# Mutating a nanobody against RfaH

The target was the transcription and translation regulator RfaH from Corallincola: MENWFLLKVKARQEQRAVDNLELQLVEAYFPKITVTKISRGKRTVVSEALFPGYIFARFNPQLIALTTIQSTRGVSAVVRFGNHLSSVPDLLIDEIKQRCGEMVAQIDASAPQSGDKMVITDGSLKGLDALYQLEDGEQRAFVLIDLLGKQQRVSVENIHLQKQ

Our starting binder was this nanobody: QVQLQESGGGSVQAGGSLTLSCAASGYTYDDYAMGWFRQAPGKENEGVAAIVMAIGFTTYADSVKGRFTISRDNAKDTVYLRMNSLKPEDTAIYYCASVDLDDYVYGEYQYWGQGTQVTVSS

Co-folded model of the target and the binder:
């Protein structure tokens, strides 16, 4: 039986890992959010990793060895729970895909601080409450959101965060 | 040098609750997993729950699903195991463990705490 598993991938090699897994006929999924940036009235659309350094792969460990998966270019490891390989429910993958497909993001600014309660005002996560954590470069921030009943750390553009 | 410090163990009657905590120190990486394992007398060590600290992804043993909740506080490098509806079969030494995910994931957790006893009486 094929199940979804969480893979740790090498930095900035998420799509490479997906491509190489798919060449081996292993279904893979790299969750990305679409972020819209507005600067001087110009709208720019960029795609960012929802879980940097992580992808999902769907395979049957009885039919393909974990060492084969782990040796795929771009893949660092299959995330395990001790000696137990923990699968990801299909419903969770479907919900991530749906939420990522609905995200679009937009501006405005004041300098938030760690722990500030925020609302995401645009983008794929529009309408979600978030807790500000820290800057992710000049134009983005890491925030905590509740995604699918679990708290997740995501990178969101500063222009799409509003202090509550 | 990574160190794990557990607390919160003790004795409770069946149906009761306990919360274990485990604080990690000495980490210099952002990307690691923490988890709880337990060993009952005469039984093998079994995984209970784990969390990927960077993204909050959690897993549970089937025997504890719906009763136990693992959570994290990344500011303190601490995880918690909230154990509800405890049964006598949950009696064990509970160990906190962690593994570095930055370079690669080992099949085994690298660092282990000393263990904390949880006893559930009828």
């Amino acid at each position: 039986m094929e199940n979804w598993f969480l893979l740790k991938v090498k930095a900035r090699q998420e799509q490479r890992a997906v491509d190489n897994l798919e060449l081996q006929l292993v279904e893979a999924y790299f969750p990305k959010i679409t972020v819209t940036k507005i600067s001087r009235g110009k709208r720019t659309v960029v795609s960012e990793a929802l879980f940097p350094g992580y992808i999902f792969a769907r395979f049957n460990p009885q039919l393909i060895a974990l060492t084969t998966i782990q040796s795929t270019r771009g893949v660092s490891a299959v995330v395990r729970f001790g000696n137990h390989l923990s699968s990801v429910p299909d419903l969770l993958i479907d919900e991530i895909k749906q939420r990522c497909g609905e995200m679009v993001a937009q501006i405005d600014a004041s300098a938030p601080q760690s722990g500030d309660k925020m609302v995401i005002t645009d983008g794929s996560l529009k309408g979600l409450d978030a807790l500000y954590q820290l800057e992710d470069g000049e134009q983005r921030a890491f925030v905590l959101i509740d995604l699918l009943g679990k708290q997740q750390r995501v990178s969101v553009e500063n222009i799409h965060l509003q202090k509550q | 040098q990574v160190q794990l410090q557990e607390s919160g163990g003790g004795s409770v009657q069946a149906g009761g609750s306990l919360t274990l905590s485990c604080a990690a120190s000495g980490y210099t990486y952002d990307d690691y997993a923490m988890g709880w394992f337990r060993q009952a007398p005469g039984k093998e060590n079994e995984g209970v729950a784990a969390i990927v600290m960077a993204i909050g992804f959690t897993t549970y043993a089937d025997s504890v699903k719906g009763r136990f909740t693992i959570s994290r506080d990344n500011a303190k490098d601490t995880v918690y195991l909230r154990m509800n509806s405890l049964k006598p079969e949950d009696t064990a030494i509970y160990y906190c463990a962690s593994v570095d995910l930055d370079d690669y994931v080992y099949g085994e957790y690298q660092y282990w705490g000393q263990g904390t006893q949880v006893t559930v009486s009828s």

The site lay on the target's strands and neighbouring loops, where hydrophobic L6, F51, Y54 and F81 sat near positively charged K8 and R80. The nanobody initially approached it mostly through CDR2, with D31 of CDR1 pairing with target K8.

Every structure and binding effect here was computed, and none was measured. Numbering runs sequentially along each chain, without an antibody scheme. Mutations always refer to the binder, and each mutant was built on and compared with the current lead, initially the starting sequence.

## V52->W + I55->L

Bearing V52->W + I55->L, the binder was predicted to bind far less strongly. In CDR2, V52 had rested on target Y54, and I55 on target L6, F51 and Y54. The mutant found no reliable pose. Tryptophan may have been too bulky, but we could not separate its effect from the leucine's.

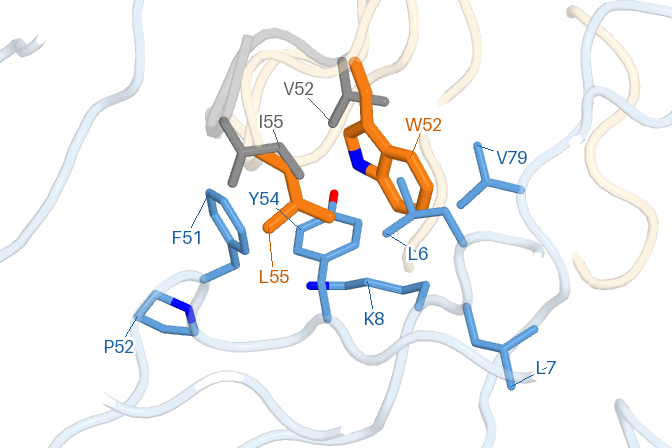
V52->W + I55->L on the earlier pose near target L6, F51 and Y54, with old side chains gray, new ones orange and target residues blue. These views use one predicted model apiece and draw its polar contacts as dashes; the text counts only contacts that most of the models share.

## A54->R + Y104->F + Y106->R

Introduced together, A54->R + Y104->F + Y106->R improved the predicted affinity, giving us a new lead. The pose shifted. In CDR2, R54 gained a hydrogen bond to the backbone of target P52, despite lying near the like charge of target K8. In CDR3, Y104 had grazed target S76 and A77, whereas the less polar F104 packed against target V79 and R80. R106 only brushed target R80. No single mutation could claim the gain.

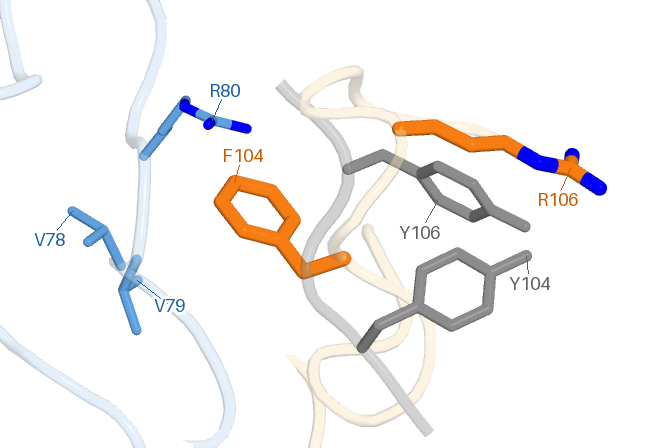
Y104->F + Y106->R near target V78, V79 and R80, with the old binder overlaid on the new pose.

## T58->A + V105->T

The pair T58->A + V105->T seemed to help predicted binding, and we carried both forward. Position 58 in CDR2 skimmed target L92 before and after, while position 105 in CDR3 lost its faint touch on target R80. These contacts did not explain the improvement.

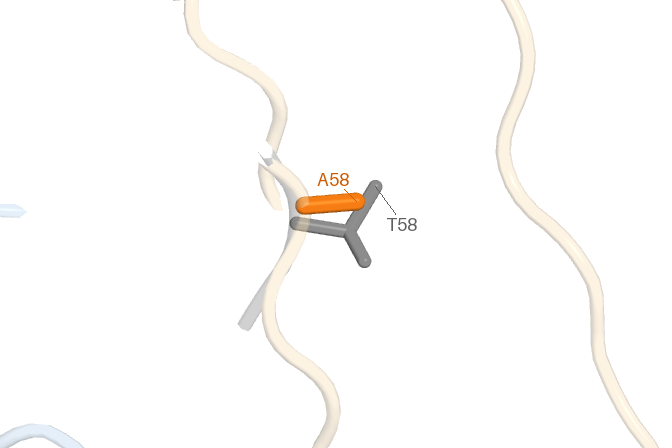
T58->A, with no target residue close enough to draw.

## I55->P + F104->Y

The I55->P + F104->Y form gripped the target far less tightly in the model. I55 had lain against target F51 and Y54, and F104 against target V79, but now no convincing pose emerged. Proline may have distorted CDR2, or the restored hydroxyl may have suited its hydrophobic neighbour poorly.

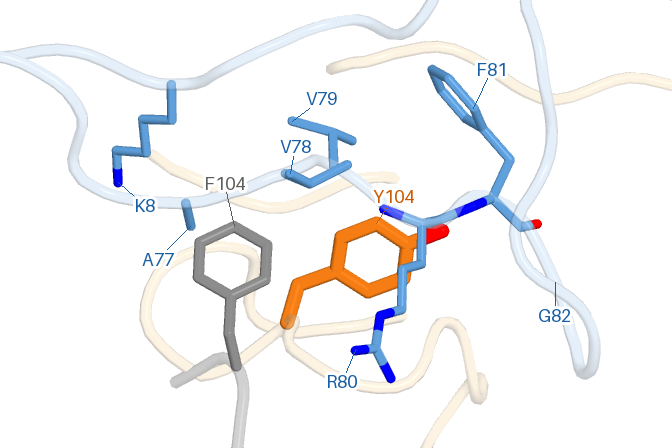
F104->Y on the earlier pose, near target V79, R80 and F81.

## R54->N + R106->K

With R54->N + R106->K, the binder was expected to bind far less strongly. The shorter N54 lost the hydrogen bond to target P52, while K106, like the arginine, only grazed target R80. The pose moved, bringing binder L101 onto target Y54. Lost reach at position 54 was a plausible cause, though untested alone.

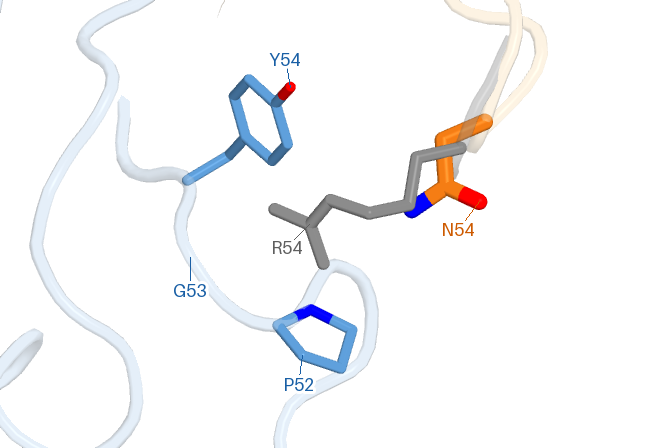
R54->N beside target P52, G53 and Y54.

## F57->V

On its own, F57->V greatly improved the computed affinity, and this mutant became the current lead. The CDR2 phenylalanine had contacted target L6, F51, F56, F81, V88 and L92, of which valine kept L6, F51 and F56.

Why would less contact help? The smaller side chain probably let the binder settle differently. As the pose shifted, binder T59 left target F81 to hydrogen-bond with target S86 and pack on S87, while framework F37 moved onto target F81.

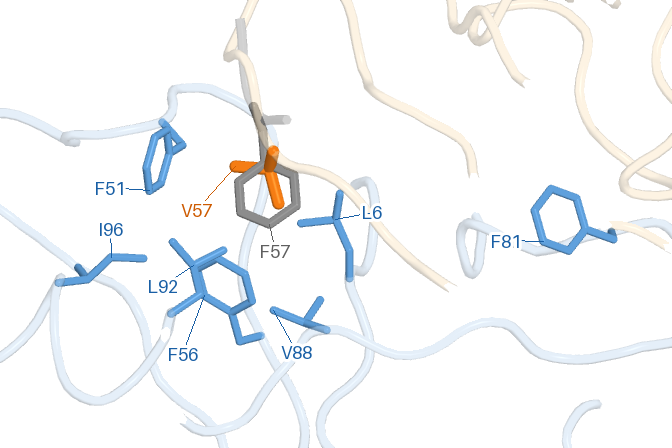
F57->V among target L6, F51, F56, F81, V88 and L92.

## V57->G

The computed verdict on V57->G was that it badly hurt binding. Glycine gave up valine's hydrophobic packing and merely brushed target L6, and binder R106 lost a backbone hydrogen bond to target R80. Smaller apparently helped only while enough side chain remained to cover this patch.

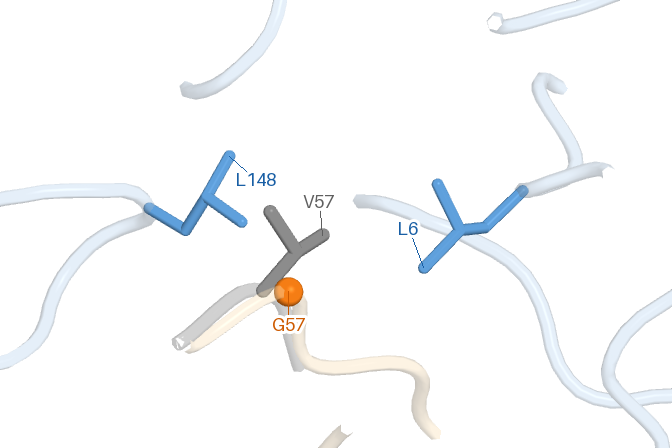
V57->G near target L6 and L148, with the old binder overlaid on the new pose.

## R106->Y + Y109->S

The R106->Y + Y109->S form had a far looser predicted grip. In CDR3, Y106 lost the backbone hydrogen bond to target R80, and S109 could not replace tyrosine's packing on target F81. Binder A97 and V99 reached F81 instead, but T59, F104 and T105 lost contacts, suggesting a wider disturbance.

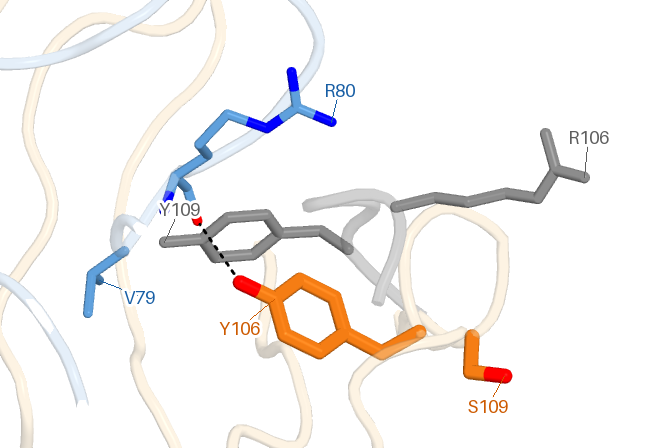
R106->Y + Y109->S near target V79 and R80, with the old binder overlaid on the new pose.

## D31->G

Bearing D31->G, the binder was modelled as binding far less strongly. The CDR1 aspartate had formed a salt bridge with target K8, and had hydrogen-bonded to and packed against target Y54. Glycine did none of this, and hydrogen bonds from binder R54 and T105 also vanished. The carboxylate looked like an anchor for the wider interface.

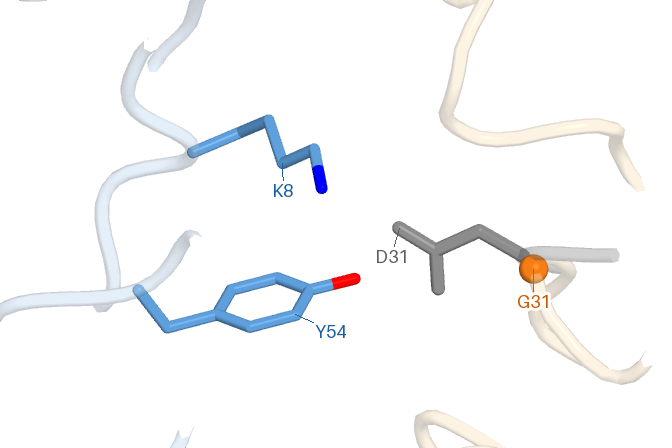
D31->G beside target K8 and Y54.

## D31->G + V57->M

Introducing D31->G + V57->M severely compromised the predicted affinity. No dependable pose remained to replace D31's bonds to target K8 and Y54, or V57's hydrophobic packing. Since D31->G was already costly alone, we learned little about methionine.

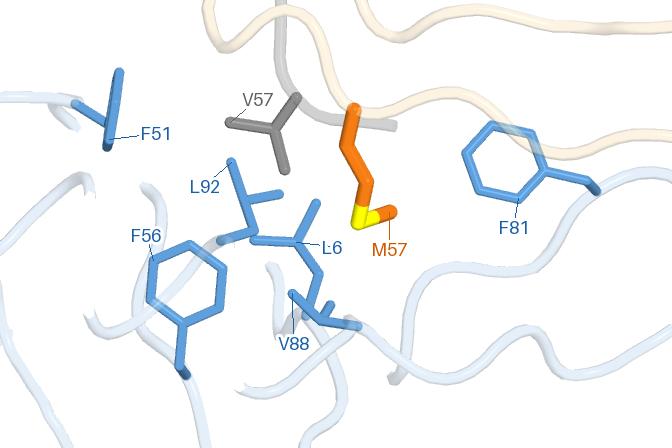
V57->M among target L6, F51, F56 and F81.

## D31->L + A50->M

By the calculation, D31->L + A50->M seemed to hurt binding greatly. Again the complex had no trustworthy pose. Leucine roughly matched aspartate's size but could not pair with target K8. Methionine may also have crowded target F81, where the small A50 of CDR2 had packed.

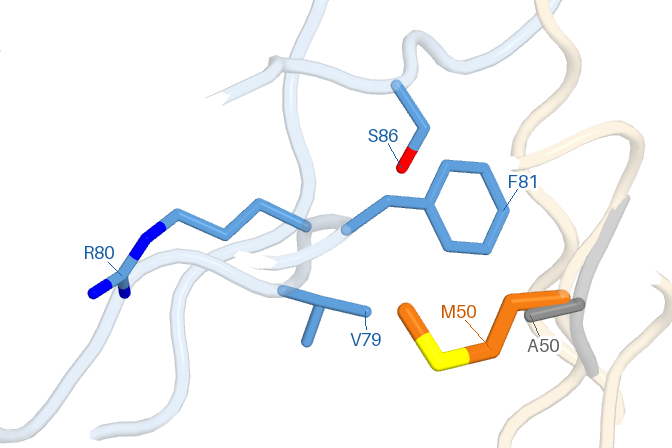
A50->M on the earlier pose, near target R80, F81 and S86.

## T105->K

The T105->K form was predicted to grip about as tightly as the current lead, which we kept. T105 had made a backbone hydrogen bond to target R80, whereas lysine held no lasting contact. That particular bond appeared dispensable.

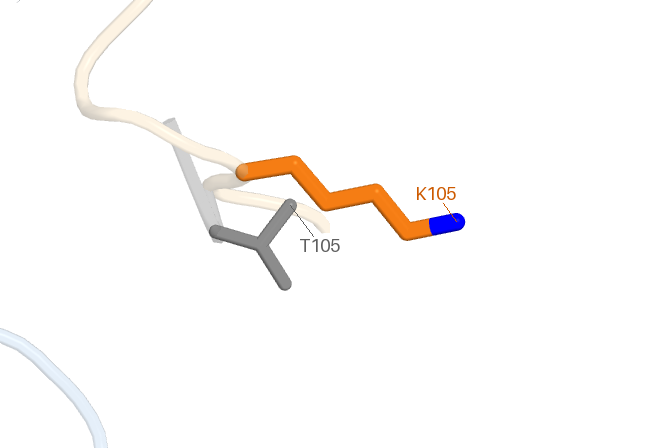
T105->K, with no target residue close enough to draw.

## A50->G + F104->L + T105->W

Carrying A50->G + F104->L + T105->W, the binder bound less strongly in the model. G50 scarcely reached target F81, and L104 lost target V79. W105 traded the backbone bond to target R80 for packing on target A77 and V79, while binder D102 lost its salt bridge with target K8. The new packing apparently did not cover the combined losses.

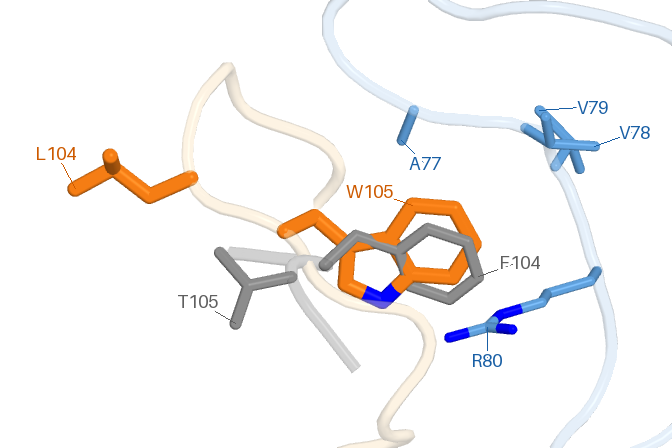
F104->L + T105->W near target A77, V78, V79 and R80.

## F104->I

Introduced alone, F104->I lowered the expected affinity. Isoleucine packed on target S76 instead of V79. Binder L101 gained a backbone hydrogen bond to target K8, but T105 and R106 lost theirs to target R80. Hydrophobicity was seemingly not enough, and the phenyl ring's shape may have helped position CDR3.

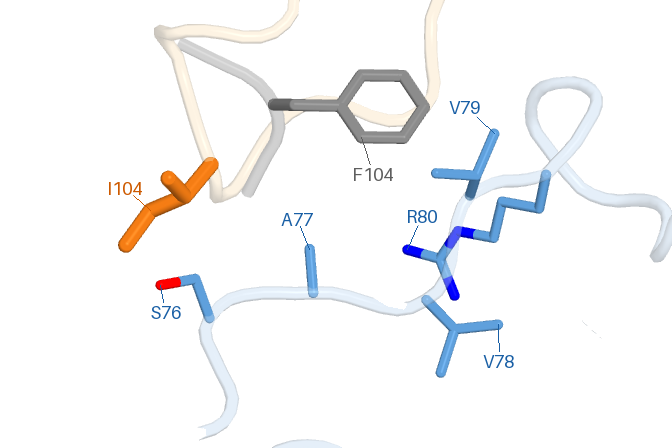
F104->I near target S76, V79 and R80.

## I55->V + R106->K + G107->I

The combination I55->V + R106->K + G107->I seemed very damaging to predicted binding. V55 preserved the packing on target F51 and Y54. However, K106 lost the backbone bond to target R80, and I107 lost glycine's backbone bond to target G82, only grazing R80. The pose shifted and binder F104 slid from target V79 to S76, so suspicion fell mainly on CDR3.

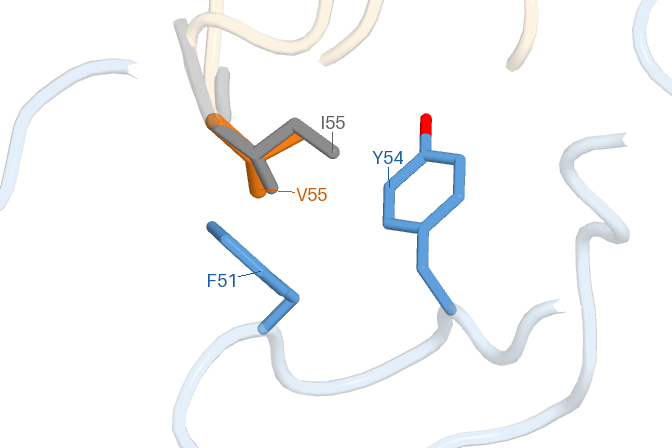
I55->V beside target F51 and Y54, with the old binder overlaid on the new pose.

## G107->L

The G107->L form gripped less tightly in the prediction. Leucine lost the backbone bond to target G82 and only skimmed target A77 and V78. Framework K65 gained packing on target S87, but binder F104, T105 and R106 lost their contacts with target V79 and R80. Glycine's small size or flexibility probably let this loop lie close.

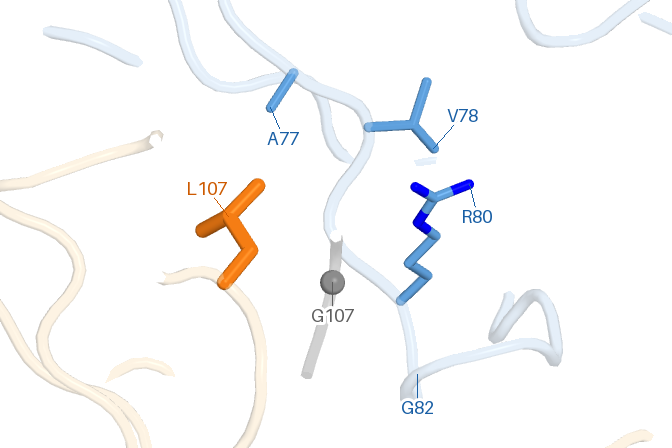
G107->L near target A77, V78, R80 and G82.

## V52->I

Bearing V52->I, the binder was computed to bind far less strongly. Isoleucine kept target Y54 and added target L6. Yet binder V57 lost target F56, and binder T59 and Y60 lost their packing and backbone bond, respectively, with target S87. Even one extra carbon may have wedged CDR2 out of place.

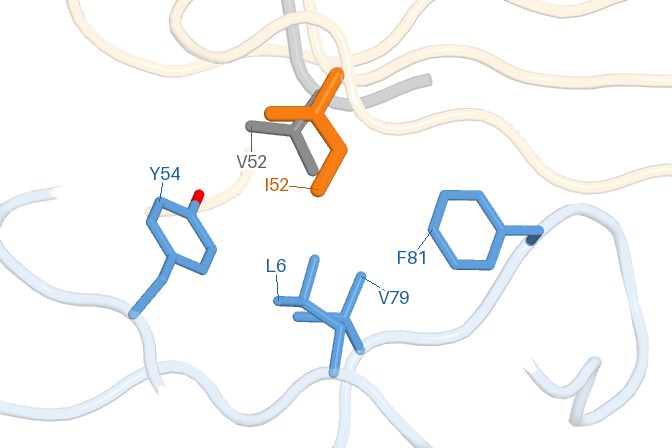
V52->I among target L6, Y54, V79 and F81.

## What the target wants

The best design carried A54->R + F57->V + T58->A + Y104->F + V105->T + Y106->R. It had a confidently modelled interface and was predicted to bind far better than the start.

Its sequence was: QVQLQESGGGSVQAGGSLTLSCAASGYTYDDYAMGWFRQAPGKENEGVAAIVMRIGVATYADSVKGRFTISRDNAKDTVYLRMNSLKPEDTAIYYCASVDLDDFTRGEYQYWGQGTQVTVSS

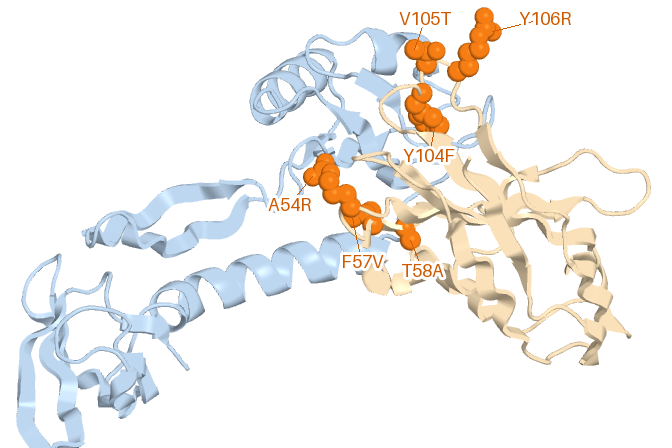
The final complex, with the target pale blue, the binder pale orange and the mutated side chains as orange spheres.

So what did the predictions favor? First came an acidic side chain at binder position 31, facing target K8 and Y54, with binder D102 also pairing with K8.

Next came closely fitted hydrophobic residues against target L6, F51, Y54 and F56: valine at binder positions 52 and 57, alongside I55. Binder A50, F37 and Y109 covered target F81, although their individual importance went untested.

Hydrogen bonds lined the edges, from binder R54 to target P52, and from binder T59, Y60 and K65 to target S86 and S87. In CDR3, the predictions favored phenylalanine at 104 against target V79 and glycine at 107 beside target G82, with the backbone between them meeting target R80. Position 105 tolerated lysine.

The changes to avoid were removing the acid at 31, enlarging 52 or 107, swapping the ring at 104 for an aliphatic side chain, and making 57 as large as phenylalanine or as small as glycine.